A binder to this site on bacterial glutaredoxin had to reconcile nonpolar packing with charges of both signs. The surface joined helices and loops, setting proline, valine and aromatic side chains beside exposed backbone groups and a mixture of acidic and basic residues. The binder was a 118-residue nanobody. All structures and binding outcomes described here were computed, not measured.

Target sequence: MSEIRQALEQAIEDNKICLFVKGTKEMPRCGFSASVIEIFKQLDVPFTCVDILADPRLRPELVSISQWPTTPQIFLNGEFIGGGDIIREMFANGELRPMVEQALAS

Starting nanobody sequence: EVQLVESGGGLVQPGGSLTLSCAASGFTVSDYNMAWYRQAPGKKRELVAGVFEDGSTFYMDSVKGRFTISRDNAKNSVYLQMNSLRAEDTAVYYCAAHEDDESRAAYWGQGTLVTVSS

Computed backbone of the complex, before any changes:
């Protein structure tokens, strides 16, 4: 298991809400990352962002963990729940907030 | 019209090699995250390997070191070189195109069958 894989798995395990995005919470580097960050800001909950552009090894290793070939990737309580398209759907349908609140209460 | 056409599947003995091709039309492969999936009988479709829009590649643990993906922008095609094949690699292999940031593939091929059997 590589150091990169171990670091990614630790971030997923240690954070109830973990977003793997292009850029940072303060400076997203693509529009889809920005939209997901904005959604979680509107939910007004604590969340962690990991910038997959910080090291070129991060994105390929993350894909190996989640088995999804795109970013952003969103994990709740260690479970991959979807990418940006899925999060936007859940938010629009009112499904995301209860799921996030349940994850935080556990 | 958008099409992804896989080819190169067939019957091969364990330890053998095959090269799969995925020819795209109606879009430019370098604008997408291109991926290979496979589905064995009775199993869910699973990701195998792919190439991001910037040309960097990824592989699932089950195929690392045995499979190599490549992209030829001039031919608008993606290739999967499969070496050291095992019986568990038997599956229908699908080529798929993902738009950046999209979990769901925008386009799928019809698949090509790879059978690894003595």
């Amino acid at each position: 298991m590589s150091e990169i894989r171990q670091a990614l798995e630790q971030a997923i395990e240690d954070n109830k809400i973990c977003l793997f995005v292009k850029g940072t919470k303060e400076m997203p580097r693509c529009g889809f990352s920005a939209s997901v960050i904005e959604i979680f800001k509107q939910l007004d909950v604590p969340f962690t962002c990991v910038d997959i552009l910080a090291d070129p090894r991060l994105r390929p290793e993350l894909v190996s963990i989640s088995q999804w070939p795109t970013t952003p990737q969103i994990f709740l309580n260690g479970e991959f729940i979807g990418g940006g398209d899925i999060i936007r759907e859940m938010f629009a349908n009112g499904e995301l907030r209860p799921m996030v609140e349940q994850a935080l209460a556990s | 019209e958008v099409q992804l056409v896989e080819s190169g599947g067939g019957l091969v003995q364990p330890g053998g090699s095959l090269t799969l091709s995925c020819a795209a039309s109606g879009f430019t492969v370098s604008d997408y995250n291109m991926a290979w999936y496979r589905q064995a009988p009775g199993k869910k479709r699973e990701l195998v390997a792919g190439v991001f829009e910037d040309g960097s590649t990824f592989y699932m643990d089950s195929v690392k070191g045995r499979f190599t993906i490549s992209r030829d922008n001039a031919k608008n095609s993606v290739y999967l070189q499969m070496n050291s094949l095992r019986a568990e690699d038997t599956a229908v292999y699908y080529c798929a195109a993902h738009e950046d940031d999209e979990s769901r593939a925008a386009y799928w091929g019809q698949g090509t069958l790879v059978t690894v059997s003595s």

Numbering is sequential along each chain and follows no antibody scheme. In the starting model, the nanobody's CDR2 loop and nearby framework covered the target from R59 to P69, while CDR3 reached target K22, F32, T70 and the helix bearing D85, R88 and E89. Each variant was made by editing the incumbent, the best nanobody at that point, and was compared with it.

## Variant 1: N33F

Under the CDR1 edit N33F, interaction with the target was predicted to be strongly disfavoured. The asparagine had only grazed target P69 and T70, and with phenylalanine the complex could not be modelled reliably. A large ring may have been hard to accommodate beside this target loop.

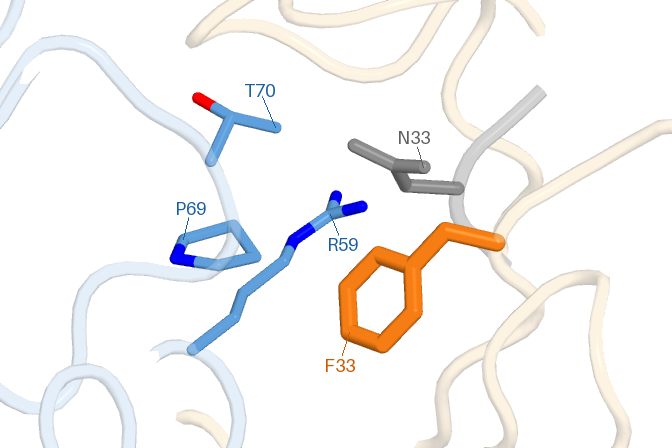
N33F, with the old side chain in gray, the new one in orange, and target R59, P69 and T70 in blue. These views use one predicted model apiece and draw its polar contacts as dashes; the text goes by what most predictions agree on, which may be fewer bonds.

## Variant 2: D54P

The D54P variant's predicted affinity decreased sharply. Binder D54, in CDR2, had formed a salt bridge with target R59, whereas the proline variant yielded no dependable binding geometry. Proline both removed the charge and restricted the backbone, and either could have been responsible.

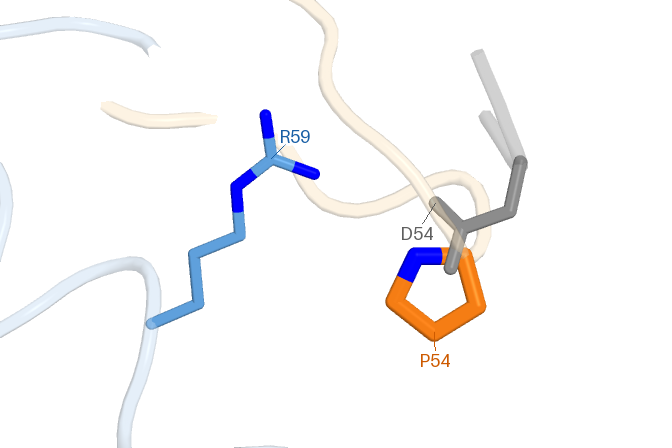
D54P beside target R59.

## Variant 3: R104E

Predicted affinity for R104E was essentially unaltered, and the incumbent stayed. This CDR3 arginine had paired with target E89, while the glutamate found no lasting partner. Binder D101 meanwhile gained packing against target G84 and a hydrogen bond to its backbone. Either these compensated or the original salt bridge had contributed little.

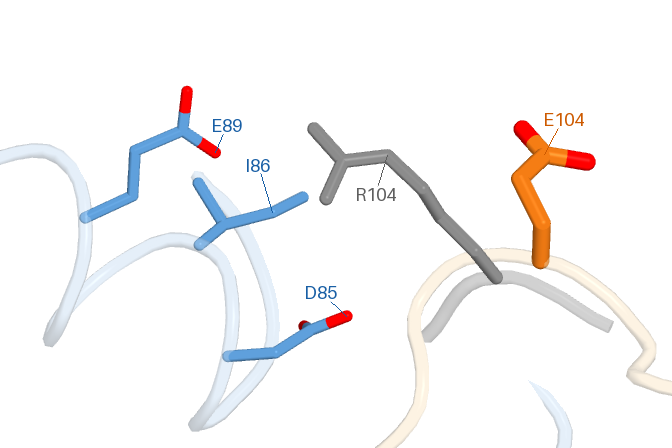
R104E with target D85, I86 and E89.

## Variant 4: E102R

If tested, E102R would be expected to come out ahead of the incumbent. In CDR3, binder E102 had made a backbone hydrogen bond to target T70 and a salt bridge with target R88, but it also lay near the target's acidic D85. Arginine only brushed T70 and D85, so the benefit plausibly came in part from relieving repulsion between carboxylates. The edit was carried forward.

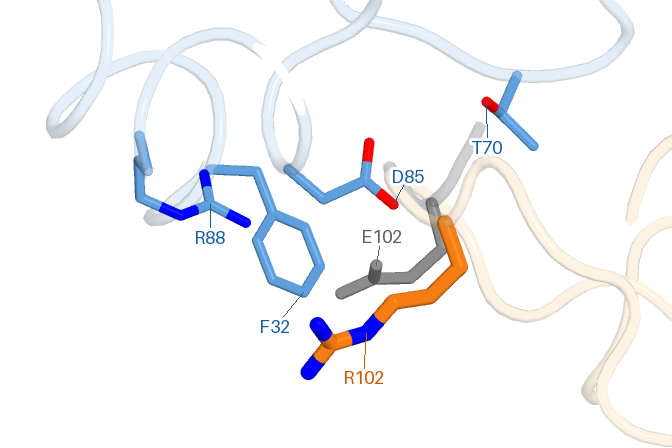
E102R among target F32, T70, D85 and R88.

## Variant 5: H98W

The binder received H98W in CDR3, and the predicted outcome was an improvement. Both histidine and tryptophan rested on target P69 and T70, but the larger indole probably offered a better surface to the proline ring. Binder D100 gained a hydrogen bond to the backbone of target T71, and the backbones of binder D101 and target D85 became hydrogen-bonded, while binder L47 left target P69. H98W joined E102R in the incumbent.

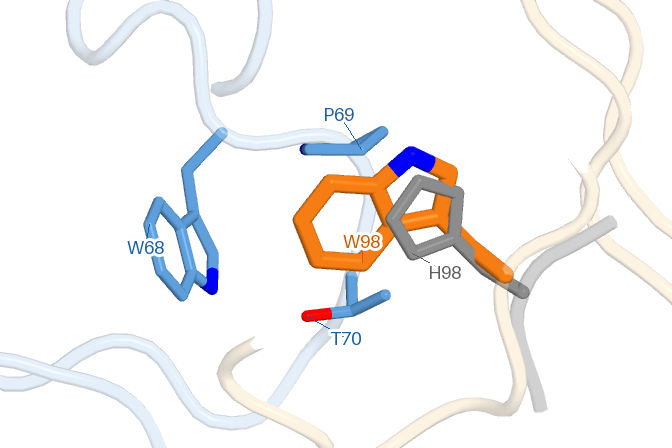
H98W beside target W68, P69 and T70.

## Variant 6: N33S+R102M

Versus the incumbent, N33S+R102M was predicted to bind worse. In the incumbent's model, binder N33 now hydrogen-bonded to the backbone of target P69, and binder R102 had a backbone hydrogen bond to target T70. Neither bond survived: serine scarcely reached P69, and methionine skimmed target W68, T70 and D85. The cost could not be assigned to either edit alone.

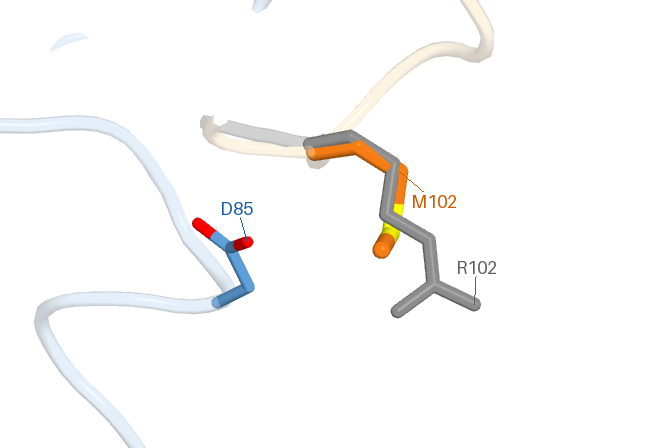
The R102M edit with target D85.

## Variant 7: R102E

Under R102E, interaction was computed to be heavily disfavoured. Restoring glutamate removed the backbone hydrogen bond to target T70 and again placed a negative charge near target D85. Binder F58 also lost its packing against target P69, although binder D101 gained a hydrogen bond to the backbone of target G84. The reversal supported the inference that an acid suited this position poorly.

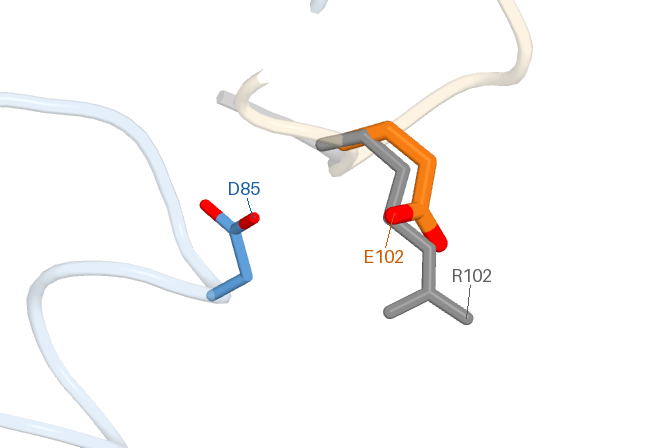
R102E beside target D85.

## Variant 8: N33M

The N33M variant's modelled affinity fell steeply. Methionine lay against target P69 but could not reproduce the asparagine's hydrogen bond to that backbone. The salt bridge from binder E53 to target R59 disappeared, as did the contact between binder F58 and target P69. As with phenylalanine, a large nonpolar group appeared to fit badly here.

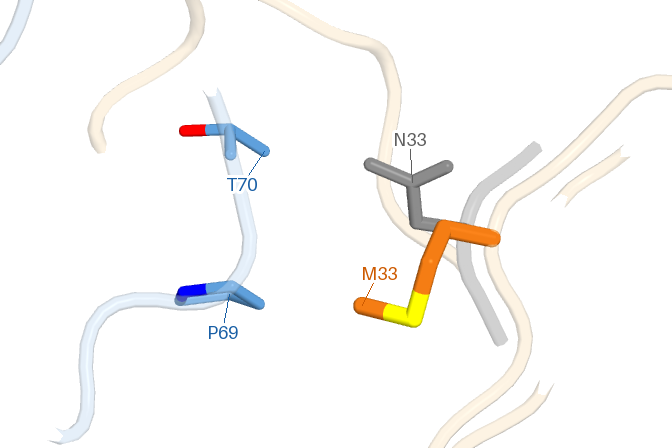
N33M with target P69 and T70.

## Variant 9: F58M+D100T

Predicted affinity for F58M+D100T was severely compromised. In CDR2, methionine kept the phenylalanine's contacts with target P60 and V63 but exchanged P69 for S64. In CDR3, threonine gave up the aspartate's salt bridge with target K22, its packing against F32 and its hydrogen bond to the T71 backbone. Binder D61 also disengaged from target R5 and S64. The losses spanned the interface, and either edit could have dominated.

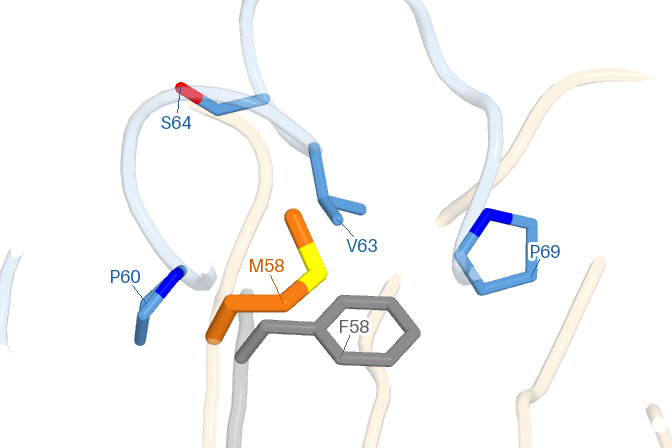
The F58M edit among target P60, V63, S64 and P69.

## Variant 10: Y59S+D100N

In a test, Y59S+D100N would be expected to finish behind the incumbent. Binder Y59, in CDR2, had only a glancing contact with target S64, and serine made no steady one. Asparagine at binder position 100 reduced the salt bridge with target K22 to a hydrogen bond and lost the contacts with target F32 and T71. Binder D101 took over the pairing with K22 but lost its backbone bond to T71. The missing charge was a plausible cause, although neither edit was isolated.

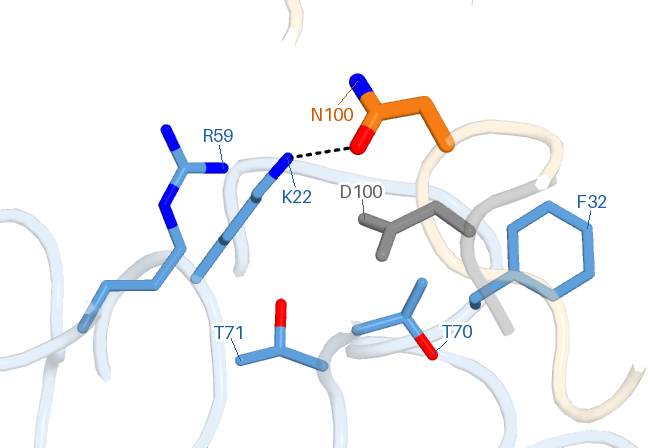
The D100N edit with target K22, F32, R59, T70 and T71.

## Variant 11: T57Y

The edit T57Y was made in CDR2, and predicted binding showed no real change. Threonine and tyrosine alike made only marginal contact with target P60, suggesting that this position lay at the fringe of the interface. Binder R102 gained a salt bridge with target D85, and binder K64 no longer sat near the like charge of target R5, without evident benefit. The edit was not kept.

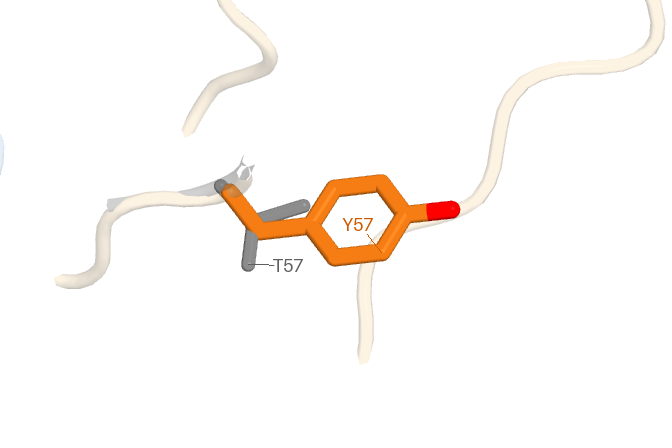
T57Y, with no target residue near enough to be drawn.

## Variant 12: N33V+R102E

Against the incumbent, N33V+R102E bound worse in the prediction. Valine lost the hydrogen bond to the backbone of target P69, glutamate again faced target D85, and binder D54 lost its salt bridge with target R59. The decline was nevertheless smaller than for R102E alone, a difference that the contacts did not explain.

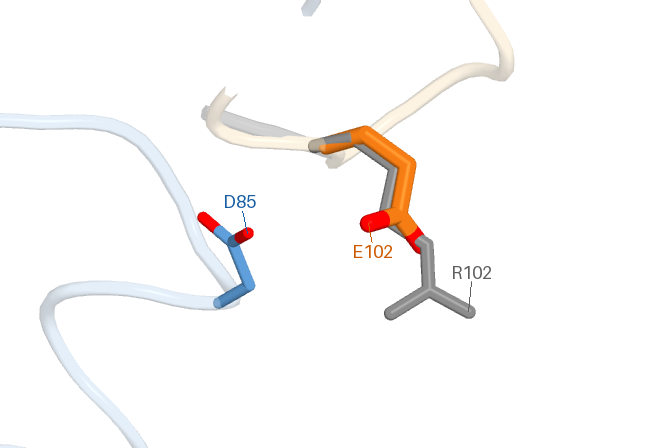
The R102E edit shown with target D85.

## Variant 13: R102W

With R102W, the modelled interaction was strongly disfavoured. Tryptophan settled against target D85, the backbone hydrogen bond to target T70 vanished, and binder F58 left target P69. Avoiding a negative charge was therefore apparently insufficient. A bulky, largely nonpolar ring may have shielded the target carboxylate from water without supplying a countercharge.

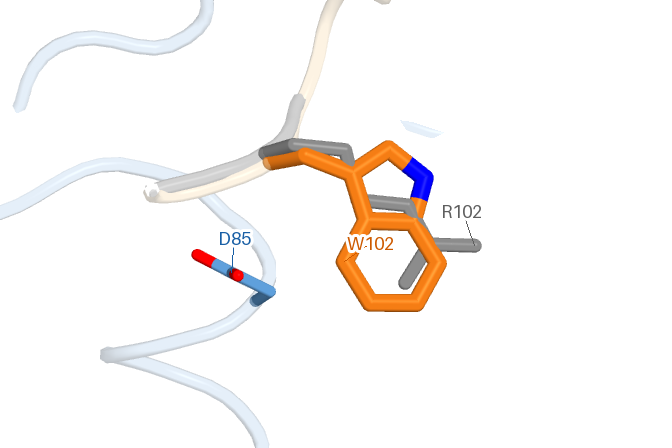
R102W beside target D85.

## Variant 14: F52L+D101G

The F52L+D101G variant's predicted affinity increased. In CDR2, leucine retained contact with target R59 while releasing P60 and V63. In CDR3, glycine shed the aspartate's packing against target F32, P72 and G84 and its salt bridge with R88, yet preserved the backbone-to-backbone hydrogen bonds with T71 and D85.

New hydrogen bonds linked binder N33 to target R59 and the backbone of binder Y59 to target S64, and binder S56 met target P60. Some other contacts lapsed, including that of binder F58 with target P69. Smaller side chains may have let the loops seat more comfortably, but neither edit could be credited separately. Both entered the incumbent.

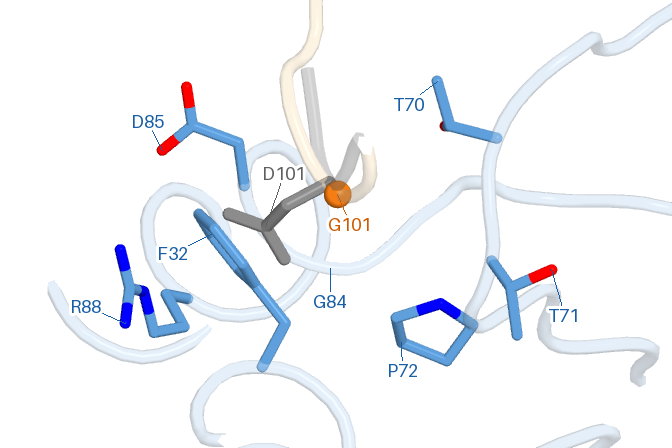
The D101G edit among target F32, T70, T71, P72, G84, D85 and R88.

## Variant 15: F58V

Computed affinity for F58V was greatly compromised. Valine still met target P60 and V63, as phenylalanine had, and added S64. Around it, however, binder S56 lost target P60, binder Y59 lost its bond to target S64, and binder M60 lost target V63. The broad aromatic ring probably filled this patch in a way that a short, branched side chain could not.

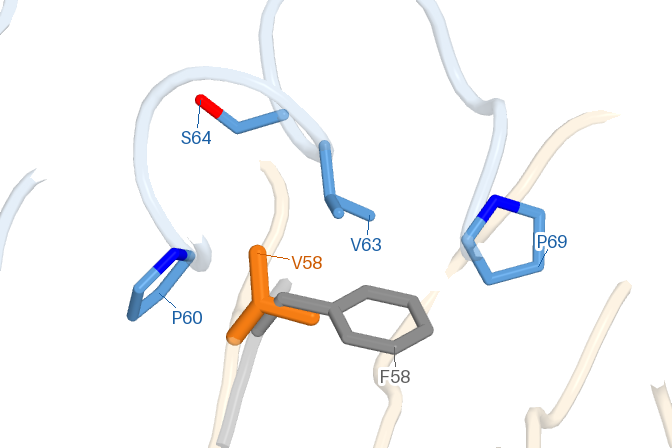
F58V with target P60, V63, S64 and P69.

## Variant 16: F58L+W98I

If tested, F58L+W98I would be expected to fall far behind the incumbent. Leucine held target V63 but lost P60, and isoleucine held target W68 and P69 but lost T70. Binder N33 forfeited its hydrogen bonds to target R59 and P69, and new framework bonds to target Q67 apparently did not compensate. The result was consistent with a preference for aromatic surfaces, without showing each edit's share.

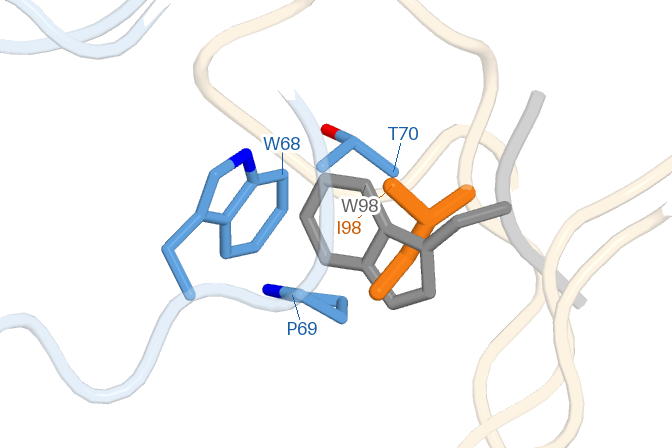
The W98I edit beside target W68, P69 and T70.

## Variant 17: S56V

S56V was introduced into CDR2, and the predicted outcome was a decline. Both serine and valine lay against target P60, but the hydrogen bonds from binder N33 to target R59 and from binder Y59 to target S64 were lost. Others formed, from binder D61 to target S64 and from binder G101 to target G84, so the contacts gave no clear explanation. Serine was retained.

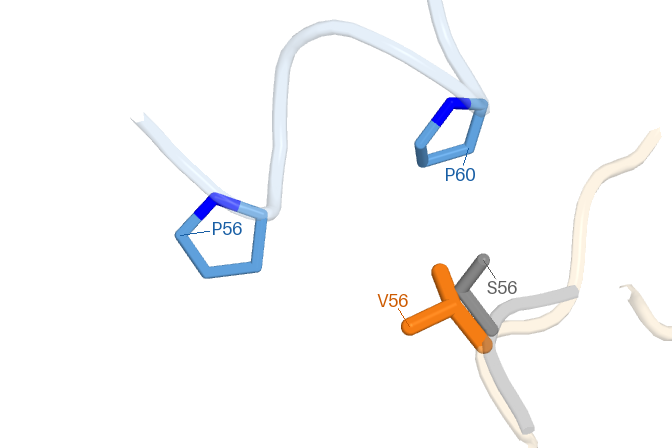
S56V in the binder, with target P56 and P60.

## The resulting design

The best design carried F52L+H98W+D101G+E102R. It was predicted to bind far better than the starting nanobody, and its interface was modelled with confidence.

Final sequence: EVQLVESGGGLVQPGGSLTLSCAASGFTVSDYNMAWYRQAPGKKRELVAGVLEDGSTFYMDSVKGRFTISRDNAKNSVYLQMNSLRAEDTAVYYCAAWEDGRSRAAYWGQGTLVTVSS

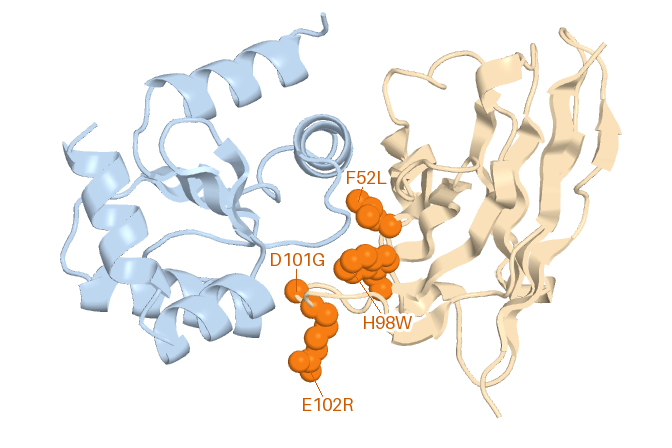
The whole final complex, with the target in pale blue, the binder in pale orange and the side chains that differ from the start as orange spheres.

## What the target asked of a binder

The predictions favoured aromatic side chains over the target's prolines: binder F58 against target P60 and V63, and binder W98 against target W68, P69 and T70. Around these they favoured acids facing basic groups, with binder D54 paired to target R59, and binder E53 and D100 to target K22 and R59. Compact polar residues suited binder positions 33 and 56, where asparagine supplied hydrogen bonds and serine outranked valine. Leucine at 52 and glycine at 101 were favoured as a pair, the glycine binding through its backbone.

At binder position 102, near target D85, arginine was the best residue tried, even though in the final model it rested on target F32 close to the like charge of R88. Binder positions 57 and 104 each tolerated the one replacement examined.

The predictions argued against glutamate or tryptophan at binder position 102, large nonpolar groups at 33, proline at 54 and valine at 58. On the less direct evidence of paired edits, they also discouraged other aliphatic replacements for the aromatics at 58 and 98, and removal of the negative charge at 100.